The target is a DUF2203 domain-containing protein from a Halobacteriovoraceae bacterium.

Target sequence: MELNVHNIYHLNHEKKFTEDEAYELVNLLHAITPKTRNKINSLNTQLENHKFDNTRSEEIQNELNTLIHKWSEKVRRLGGIPLALYKVRIPAEQGYYIWEFPKADIEFFS

Starting minibinder: MKLKSARTLLEMLLKLFKGDDDDPEDLKHYIDIILQFIKKFKKELKGVEDEEEKEEIKEIMSLAFKAIKKLEKKIKKKQ

Folding the sequences together gives this model.
Amino acid sequence: MELNVHNIYHLNHEKKFTEDEAYELVNLLHAITPKTRNKINSLNTQLENHKFDNTRSEEIQNELNTLIHKWSEKVRRLGGIPLALYKVRIPAEQGYYIWEFPKADIEFFS
Amino acid sequence: MKLKSARTLLEMLLKLFKGDDDDPEDLKHYIDIILQFIKKFKKELKGVEDEEEKEEIKEIMSLAFKAIKKLEKKIKKKQ
């Protein structure tokens, strides 16, 4: 009997959420995401103010990339899959949920 | 809120703290989230009479307060 690498990988790396658990994850994401959004919005304003200063603009862009990476790592730590800034896939037994900040609800796909 | 959902949410919060790169403001925010969880959990489970559920509530509350203490320790290390 040959084991499929994808089957082994799933057993080791992916939690499957129930609908109730997915909503609890979304509640937690609603609690943590606004701080990231506020910092990113502030940095975007600073980037606009320094758009002709190459050194300062590069520093601001690096800070933005760091914030996005940190938010994405928080999502992964919680068992979600960050598809984009503010967009998360939540694995389920028979499909997955999609959530986008700041929506309260989730969509199920199979 | 069901006890299974409350335990799941707390376990997710504990996973959130495992990163060492969070700044003190983020750690203080996590403490606030746990405190709000404690308030909501106490309110929603008020009047629970089953002894087995009462013991699970005590365990969940103990874990939540231990998490706060760990976060306070992390904040102190970062000055």

All structures and binding effects here are computed predictions, and none should be taken as an experimental result.

Problem: If L16Q were the only change to the starting design, would predicted binding stay the same?

Solution: No, it would fall sharply. Leu16, on the binder's first helix, rests against target Lys74 and Leu78, and its backbone hydrogen-bonds to target Arg77. With glutamine there, the model cannot place the binder reliably. A polar amide is probably a poor fit among these hydrocarbon surfaces.

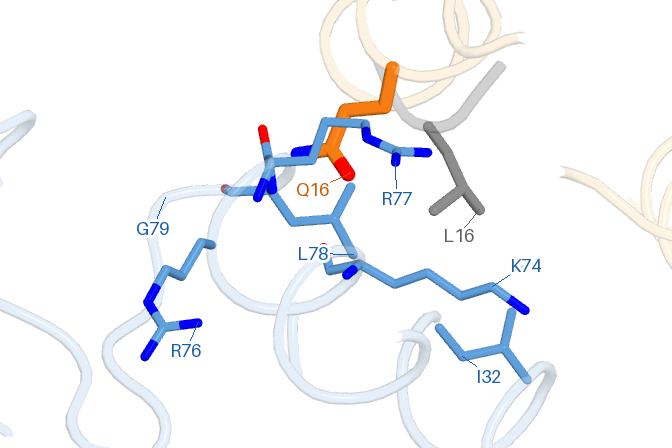
L16Q overlaid on the earlier pose near target Lys74, Arg77 and Leu78, with the old side chain gray, the new one orange and target residues blue. Only one of the repeated predictions is pictured each time, with dashes for its possible hydrogen bonds; a bond that most other predictions lack is treated as absent in the text.

Problem: Is D23F predicted to make the binder stickier?

Solution: No, much less sticky. Asp23, in the binder's loop, has no stable partner, and phenylalanine only grazes target Lys35. The binder shifts, picking up contacts with target Glu21, Leu28 and Leu78 but breaking the salt bridges from binder Asp22 to target Arg77 and binder Glu25 to target Lys35. The new contacts apparently cannot make up for that.

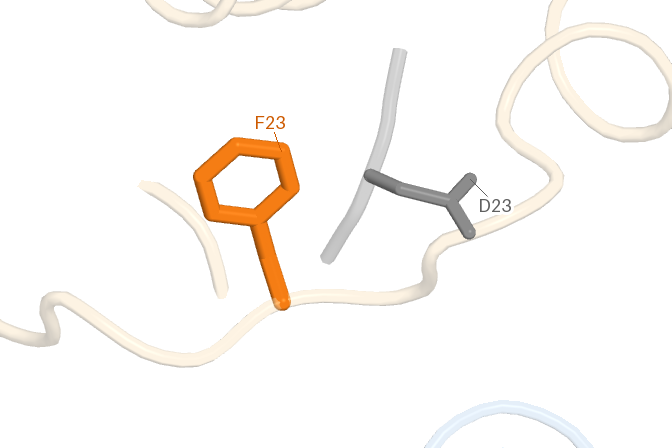
D23F, with the old binder overlaid on the new pose and no target residue near enough to show.

Problem: In brief, what does K18E do to predicted binding?

Solution: Essentially nothing. Neither lysine nor glutamate at this spot on the binder's first helix holds a contact with the target, which likely explains why reversing the charge is tolerated. Lys18 stays.

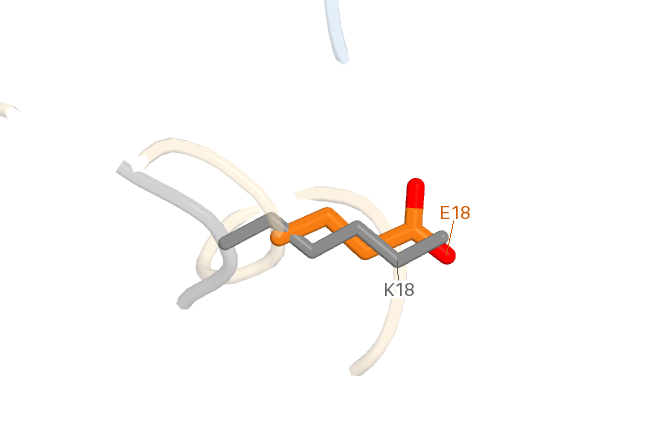
K18E, with no target residue near enough to show.

Problem: With H29L as the sole difference, would computed binding be unchanged?

Solution: No, it would increase. His29, on the binder's second helix, hydrogen-bonds to the backbone of target Ala31 and leans on target Lys35. Leucine trades these for packing against target Ile32, while binder Asp26 gains a salt bridge to target Lys35. A nonpolar contact seems worth more here than the hydrogen bond. H29L enters the working design.

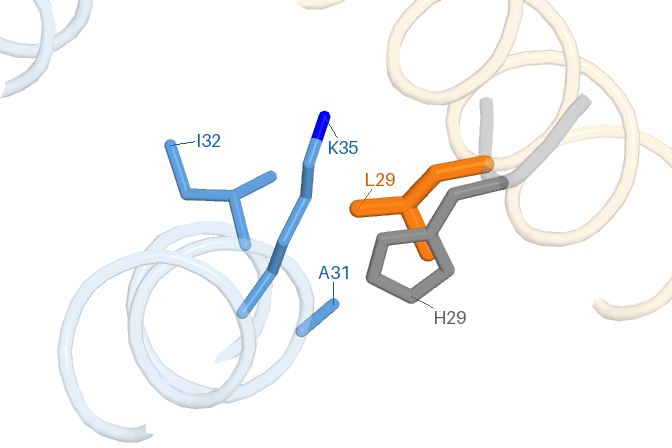
H29L beside target Ala31, Ile32 and Lys35.

Problem: Does S5G give a stickier binder in the model?

Solution: No, about equally sticky. In the working design, Ser5 on the first helix has no lasting target contact. Glycine just brushes target Glu24, and binder Met12 picks up target Leu28. The serine appears to contribute little, but nothing is gained by removing it, so it stays.

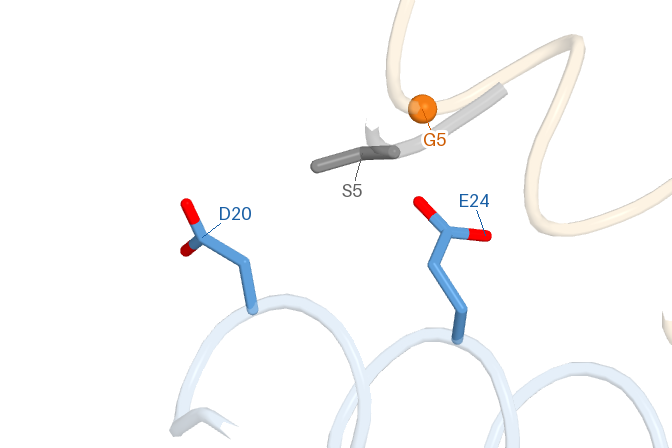
S5G near target Asp20 and Glu24.

Problem: Briefly, how does M1Y affect expected binding?

Solution: It has no appreciable effect. Neither methionine nor tyrosine at the binder's N-terminus engages the target. The salt bridges from binder Glu25 and Asp26 to target Lys35 disappear, suggesting that they are dispensable here. The substitution is dropped.

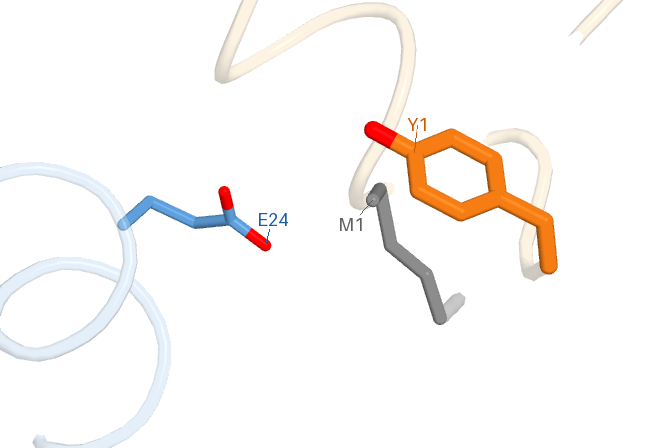
M1Y near target Glu24.

Problem: If the working design differed only by D26N, would predicted binding hold steady?

Solution: No, it would drop steeply. Asp26, on the binder's second helix, forms salt bridges with target Lys35 and Lys74. Asparagine is similar in size but neutral, and manages only a hydrogen bond to Lys35. Binder Asp22 also loses its bridge to target Arg77. This basic patch seems to need the negative charge.

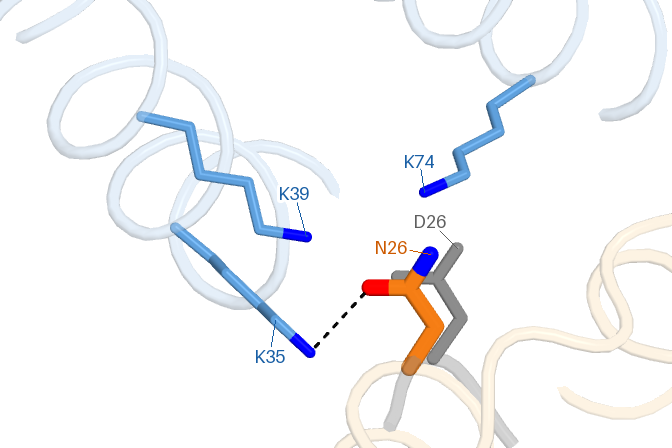
D26N with target Lys35, Lys39 and Lys74.

Problem: Is the candidate D26Q/L29G/I33K expected to be stickier?

Solution: No, far less sticky. All three substitutions lie on the binder's second helix. Gln26 replaces two salt bridges with glancing contacts, Gly29 has no side chain to meet target Ile32, and Lys33 leaves target Ala31 to hydrogen-bond with target Asn27. Binder Asp22 also switches from target Arg77 to Lys74. Lost charge and lost packing may both matter, but their effects cannot be separated.

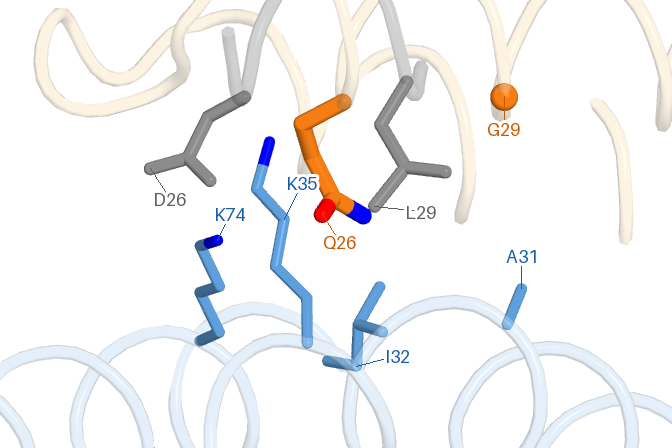
D26Q and L29G with target Ala31, Ile32, Lys35 and Lys74.

Problem: In short, what does T8Y/L16Y/G19Y mean for modelled binding?

Solution: It impairs it severely. On the binder's first helix, Tyr8 reaches target Lys15 and Phe17, where threonine only skimmed target Glu21. Tyr16 lies against target Lys74 and Arg77 but loses Leu78 and the backbone hydrogen bond, and Tyr19 in the loop finds no partner. The binder moves, and its Met12 comes off target Glu24 and Leu25. The rings may be too bulky, though no single one can be blamed.

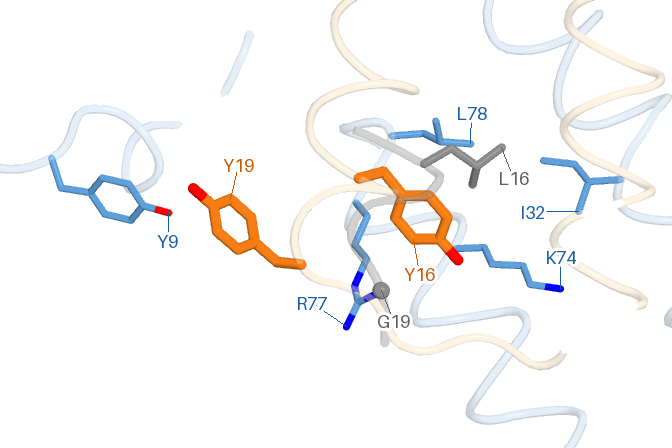
L16Y and G19Y with target Ile32, Lys74, Arg77 and Leu78.

Problem: If E25D were the only change, would computed binding remain the same?

Solution: Yes, roughly. Glu25, on the binder's second helix, lies along target Lys35 and forms a salt bridge with it. The shorter aspartate makes only a backbone hydrogen bond to that lysine, another sign that this bridge matters little. Glu25 is retained.

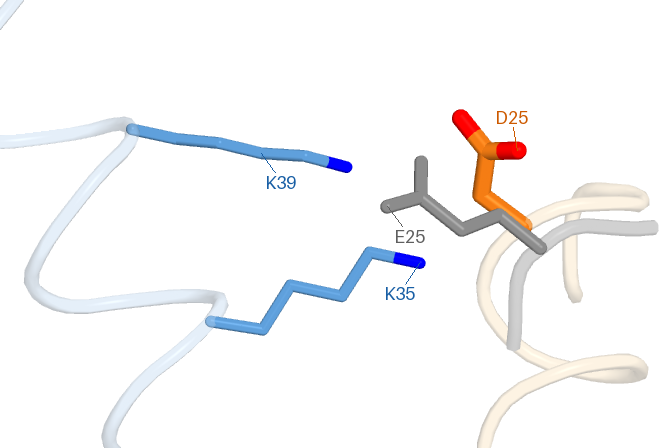
E25D near target Lys35 and Lys39.

Problem: Does M12A make the binder stickier, as modelled?

Solution: No, much less sticky. Met12 extends from the binder's first helix to target Phe17, Glu24 and Leu25. Alanine reaches none of them and only grazes target Leu78, probably leaving a mostly hydrophobic site unfilled. A new salt bridge from binder Lys2 to target Asp20 does not compensate.

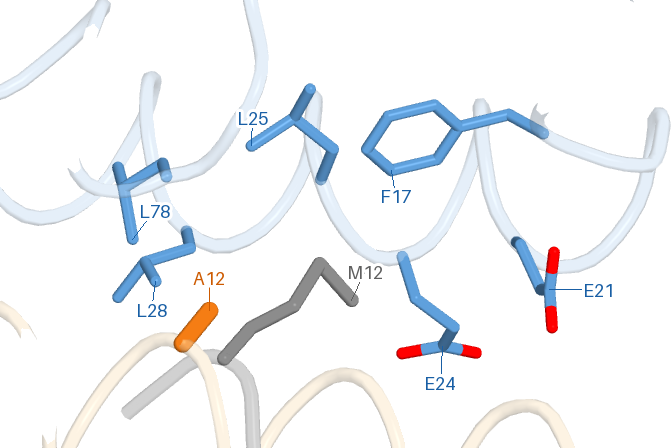
M12A among target Phe17, Glu24, Leu25 and Leu78.

Problem: Briefly, M12L and predicted binding?

Solution: It improves it. Leucine keeps methionine's contacts with target Phe17, Glu24 and Leu25 and adds target Leu78, while binder Thr8 settles against target Glu24. A branched hydrophobic side chain appears to fill the site more fully. M12L joins H29L in the working design.

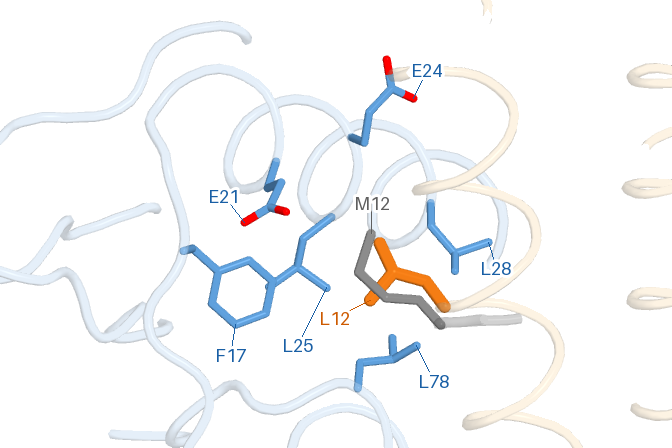
M12L among target Phe17, Glu24, Leu25 and Leu78.

Problem: Would expected binding be unchanged if D26E were the only difference?

Solution: No, it would decrease. Glutamate at binder position 26 keeps the salt bridge to target Lys74 but loses the one to Lys35. That bridge looked dispensable with M1Y, so the contacts do not fully explain the result. Since the penalty is milder than with asparagine, charge probably matters most, with aspartate's shorter reach fitting best.

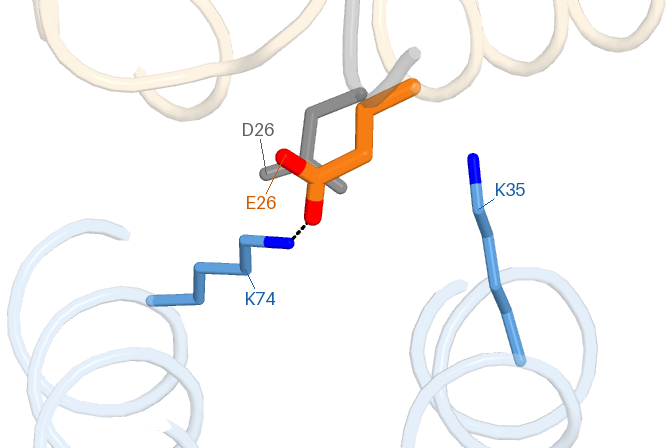
D26E with target Lys35 and Lys74.

Problem: Is K15L predicted to add stickiness?

Solution: No, the binder is about equally sticky. Lys15 on the binder's first helix only skims the target's own Lys15 and Arg77, and leucine just skims Arg77. The position seems too peripheral for a hydrophobic side chain to gain much. The working design is unchanged.

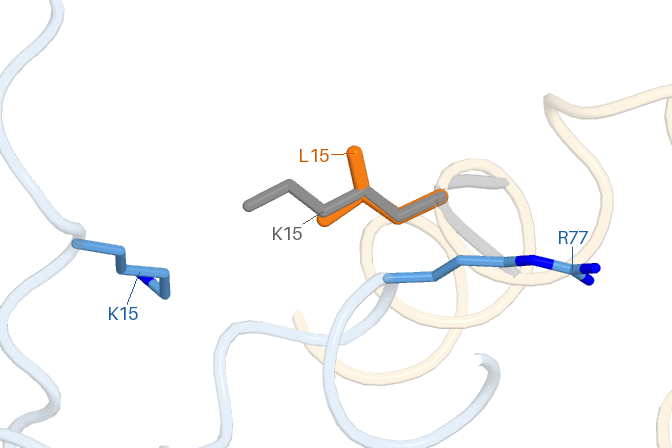
K15L on the binder, near target Lys15 and Arg77.

Problem: What does D20K do to computed binding?

Solution: Very little. Position 20 in the binder's loop has no steady partner as either aspartate or lysine, so its charge probably counts for little at the interface. Asp20 stays.

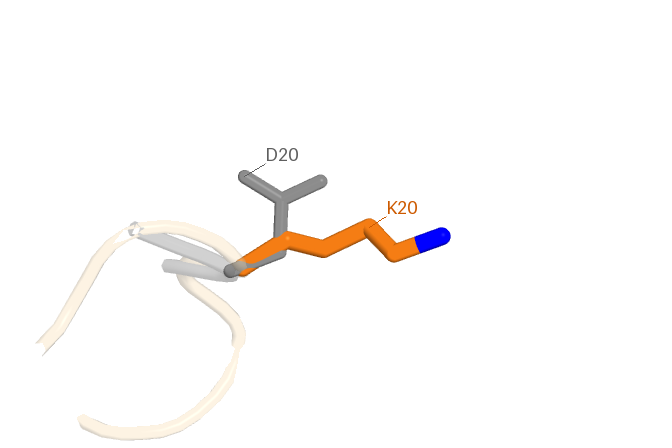
D20K, with the old binder overlaid on the new pose and no target residue near enough to show.

Problem: If L9M/K15L/D23T were all that changed, would predicted binding stay level?

Solution: No, it would rise. On the binder's first helix, Met9 keeps leucine's contact with target Leu28 and also reaches target Glu24, while Leu15 lightly touches target Arg77 and Leu78. In the loop, Thr23 gives up the salt bridge that Asp23 has by now formed with target Lys35, and brushes target Lys70. Methionine's broader packing is a plausible cause, and K15L alone was neutral, but no candidate isolates the gain. All three enter the working design.

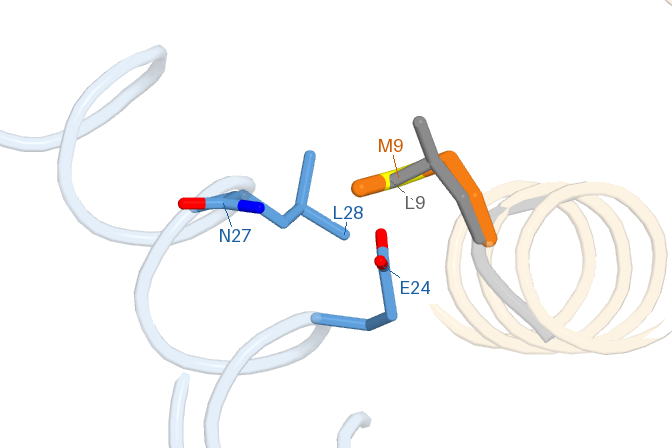
L9M beside target Glu24, Asn27 and Leu28.

Problem: Does the model find L12K/L29D/I33M stickier?

Solution: No, far less sticky. Binder Lys12 exchanges firm packing against target Glu24, Leu25 and Leu78 for glancing contacts. Asp29 forms a salt bridge with target Lys35 but lets go of target Ile32, and Met33 keeps target Ala31 while swapping Leu28 for Ile32. Binder Leu16 also loses its contacts with target Leu28 and Ile32. Putting two charges into hydrophobic sites is the likely problem, although the substitutions are only tested together.

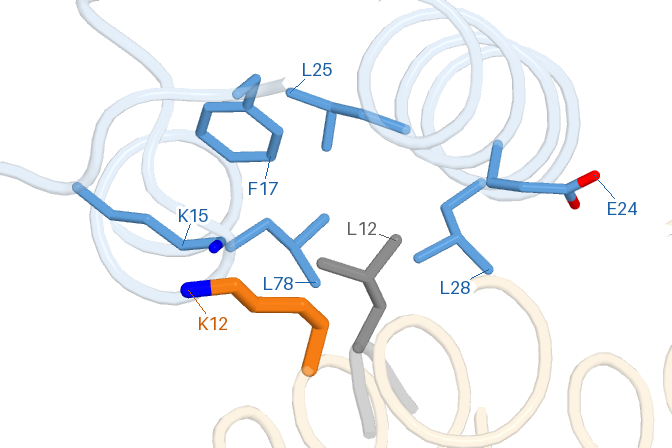
L12K among target Phe17, Glu24, Leu25, Leu28 and Leu78.

Problem: Briefly, how does L16E/D21S/E25D affect expected binding?

Solution: It impairs it greatly, and no reliable pose emerges. In the working design, Leu16 nestles among target Leu28, Ile32, Lys74 and Leu78, while binder Asp21 in the loop pairs with target Arg77 and binder Glu25 with target Lys39. E25D was tolerated earlier and L16Q was not, so a charge at position 16 is the leading suspect, though losing Asp21 may contribute.

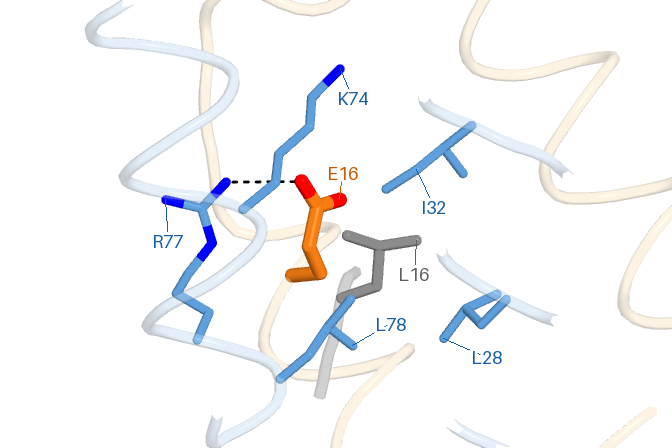
L16E with target Leu28, Ile32, Lys74, Arg77 and Leu78.

The best design overall carries L9M/M12L/K15L/D23T/H29L. It is predicted to bind far better than the starting design, and its interface is modelled with confidence.

Final sequence: MKLKSARTMLELLLLLFKGDDDTPEDLKLYIDIILQFIKKFKKELKGVEDEEEKEEIKEIMSLAFKAIKKLEKKIKKKQ

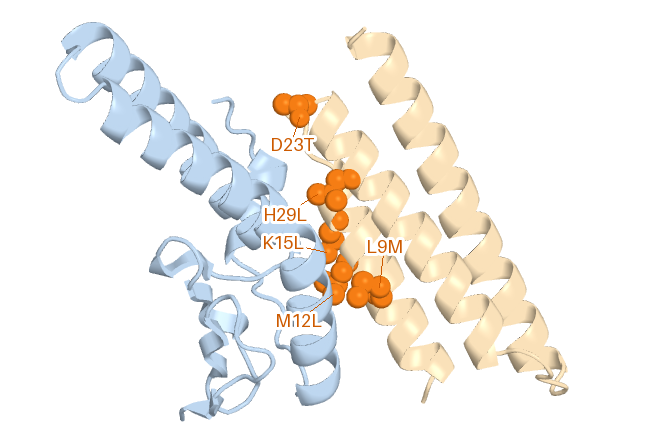
The whole final complex, with the target pale blue, the binder pale orange and side chains that differ from the start as orange spheres.

For this target, the predictions favor a hydrophobic center made of medium-sized aliphatic side chains. On the binder's first helix, Leu12 covers target Glu24, Leu25 and Leu78, Leu16 sits among target Leu28, Ile32, Lys74 and Leu78, and Met9 and Leu13 meet target Leu28. On the second helix, Leu29 covers target Ile32, and Ile33 lies against target Leu28 and Ala31.

Beside that center, they favor acidic residues facing the target's basic ones, most clearly an aspartate at binder position 26 opposite target Lys74. Binder Asp21 and Asp22 pair with target Arg77, and every candidate that loses the Asp22 bridge fares much worse, though never through a substitution at that residue. The salt bridges to target Lys35 look more negotiable, and the single substitutions tried at binder positions 1, 5, 15, 18, 20 and 25 make little difference.

The predictions argue against a polar side chain at binder position 16, a small one at 12, a neutral or longer one at 26, and phenylalanine at 23. Less certainly, because the evidence comes from combined substitutions, they also discourage charges at 12, 16, 29 and 33, glycine at 29, and crowding the first helix and loop with aromatic rings.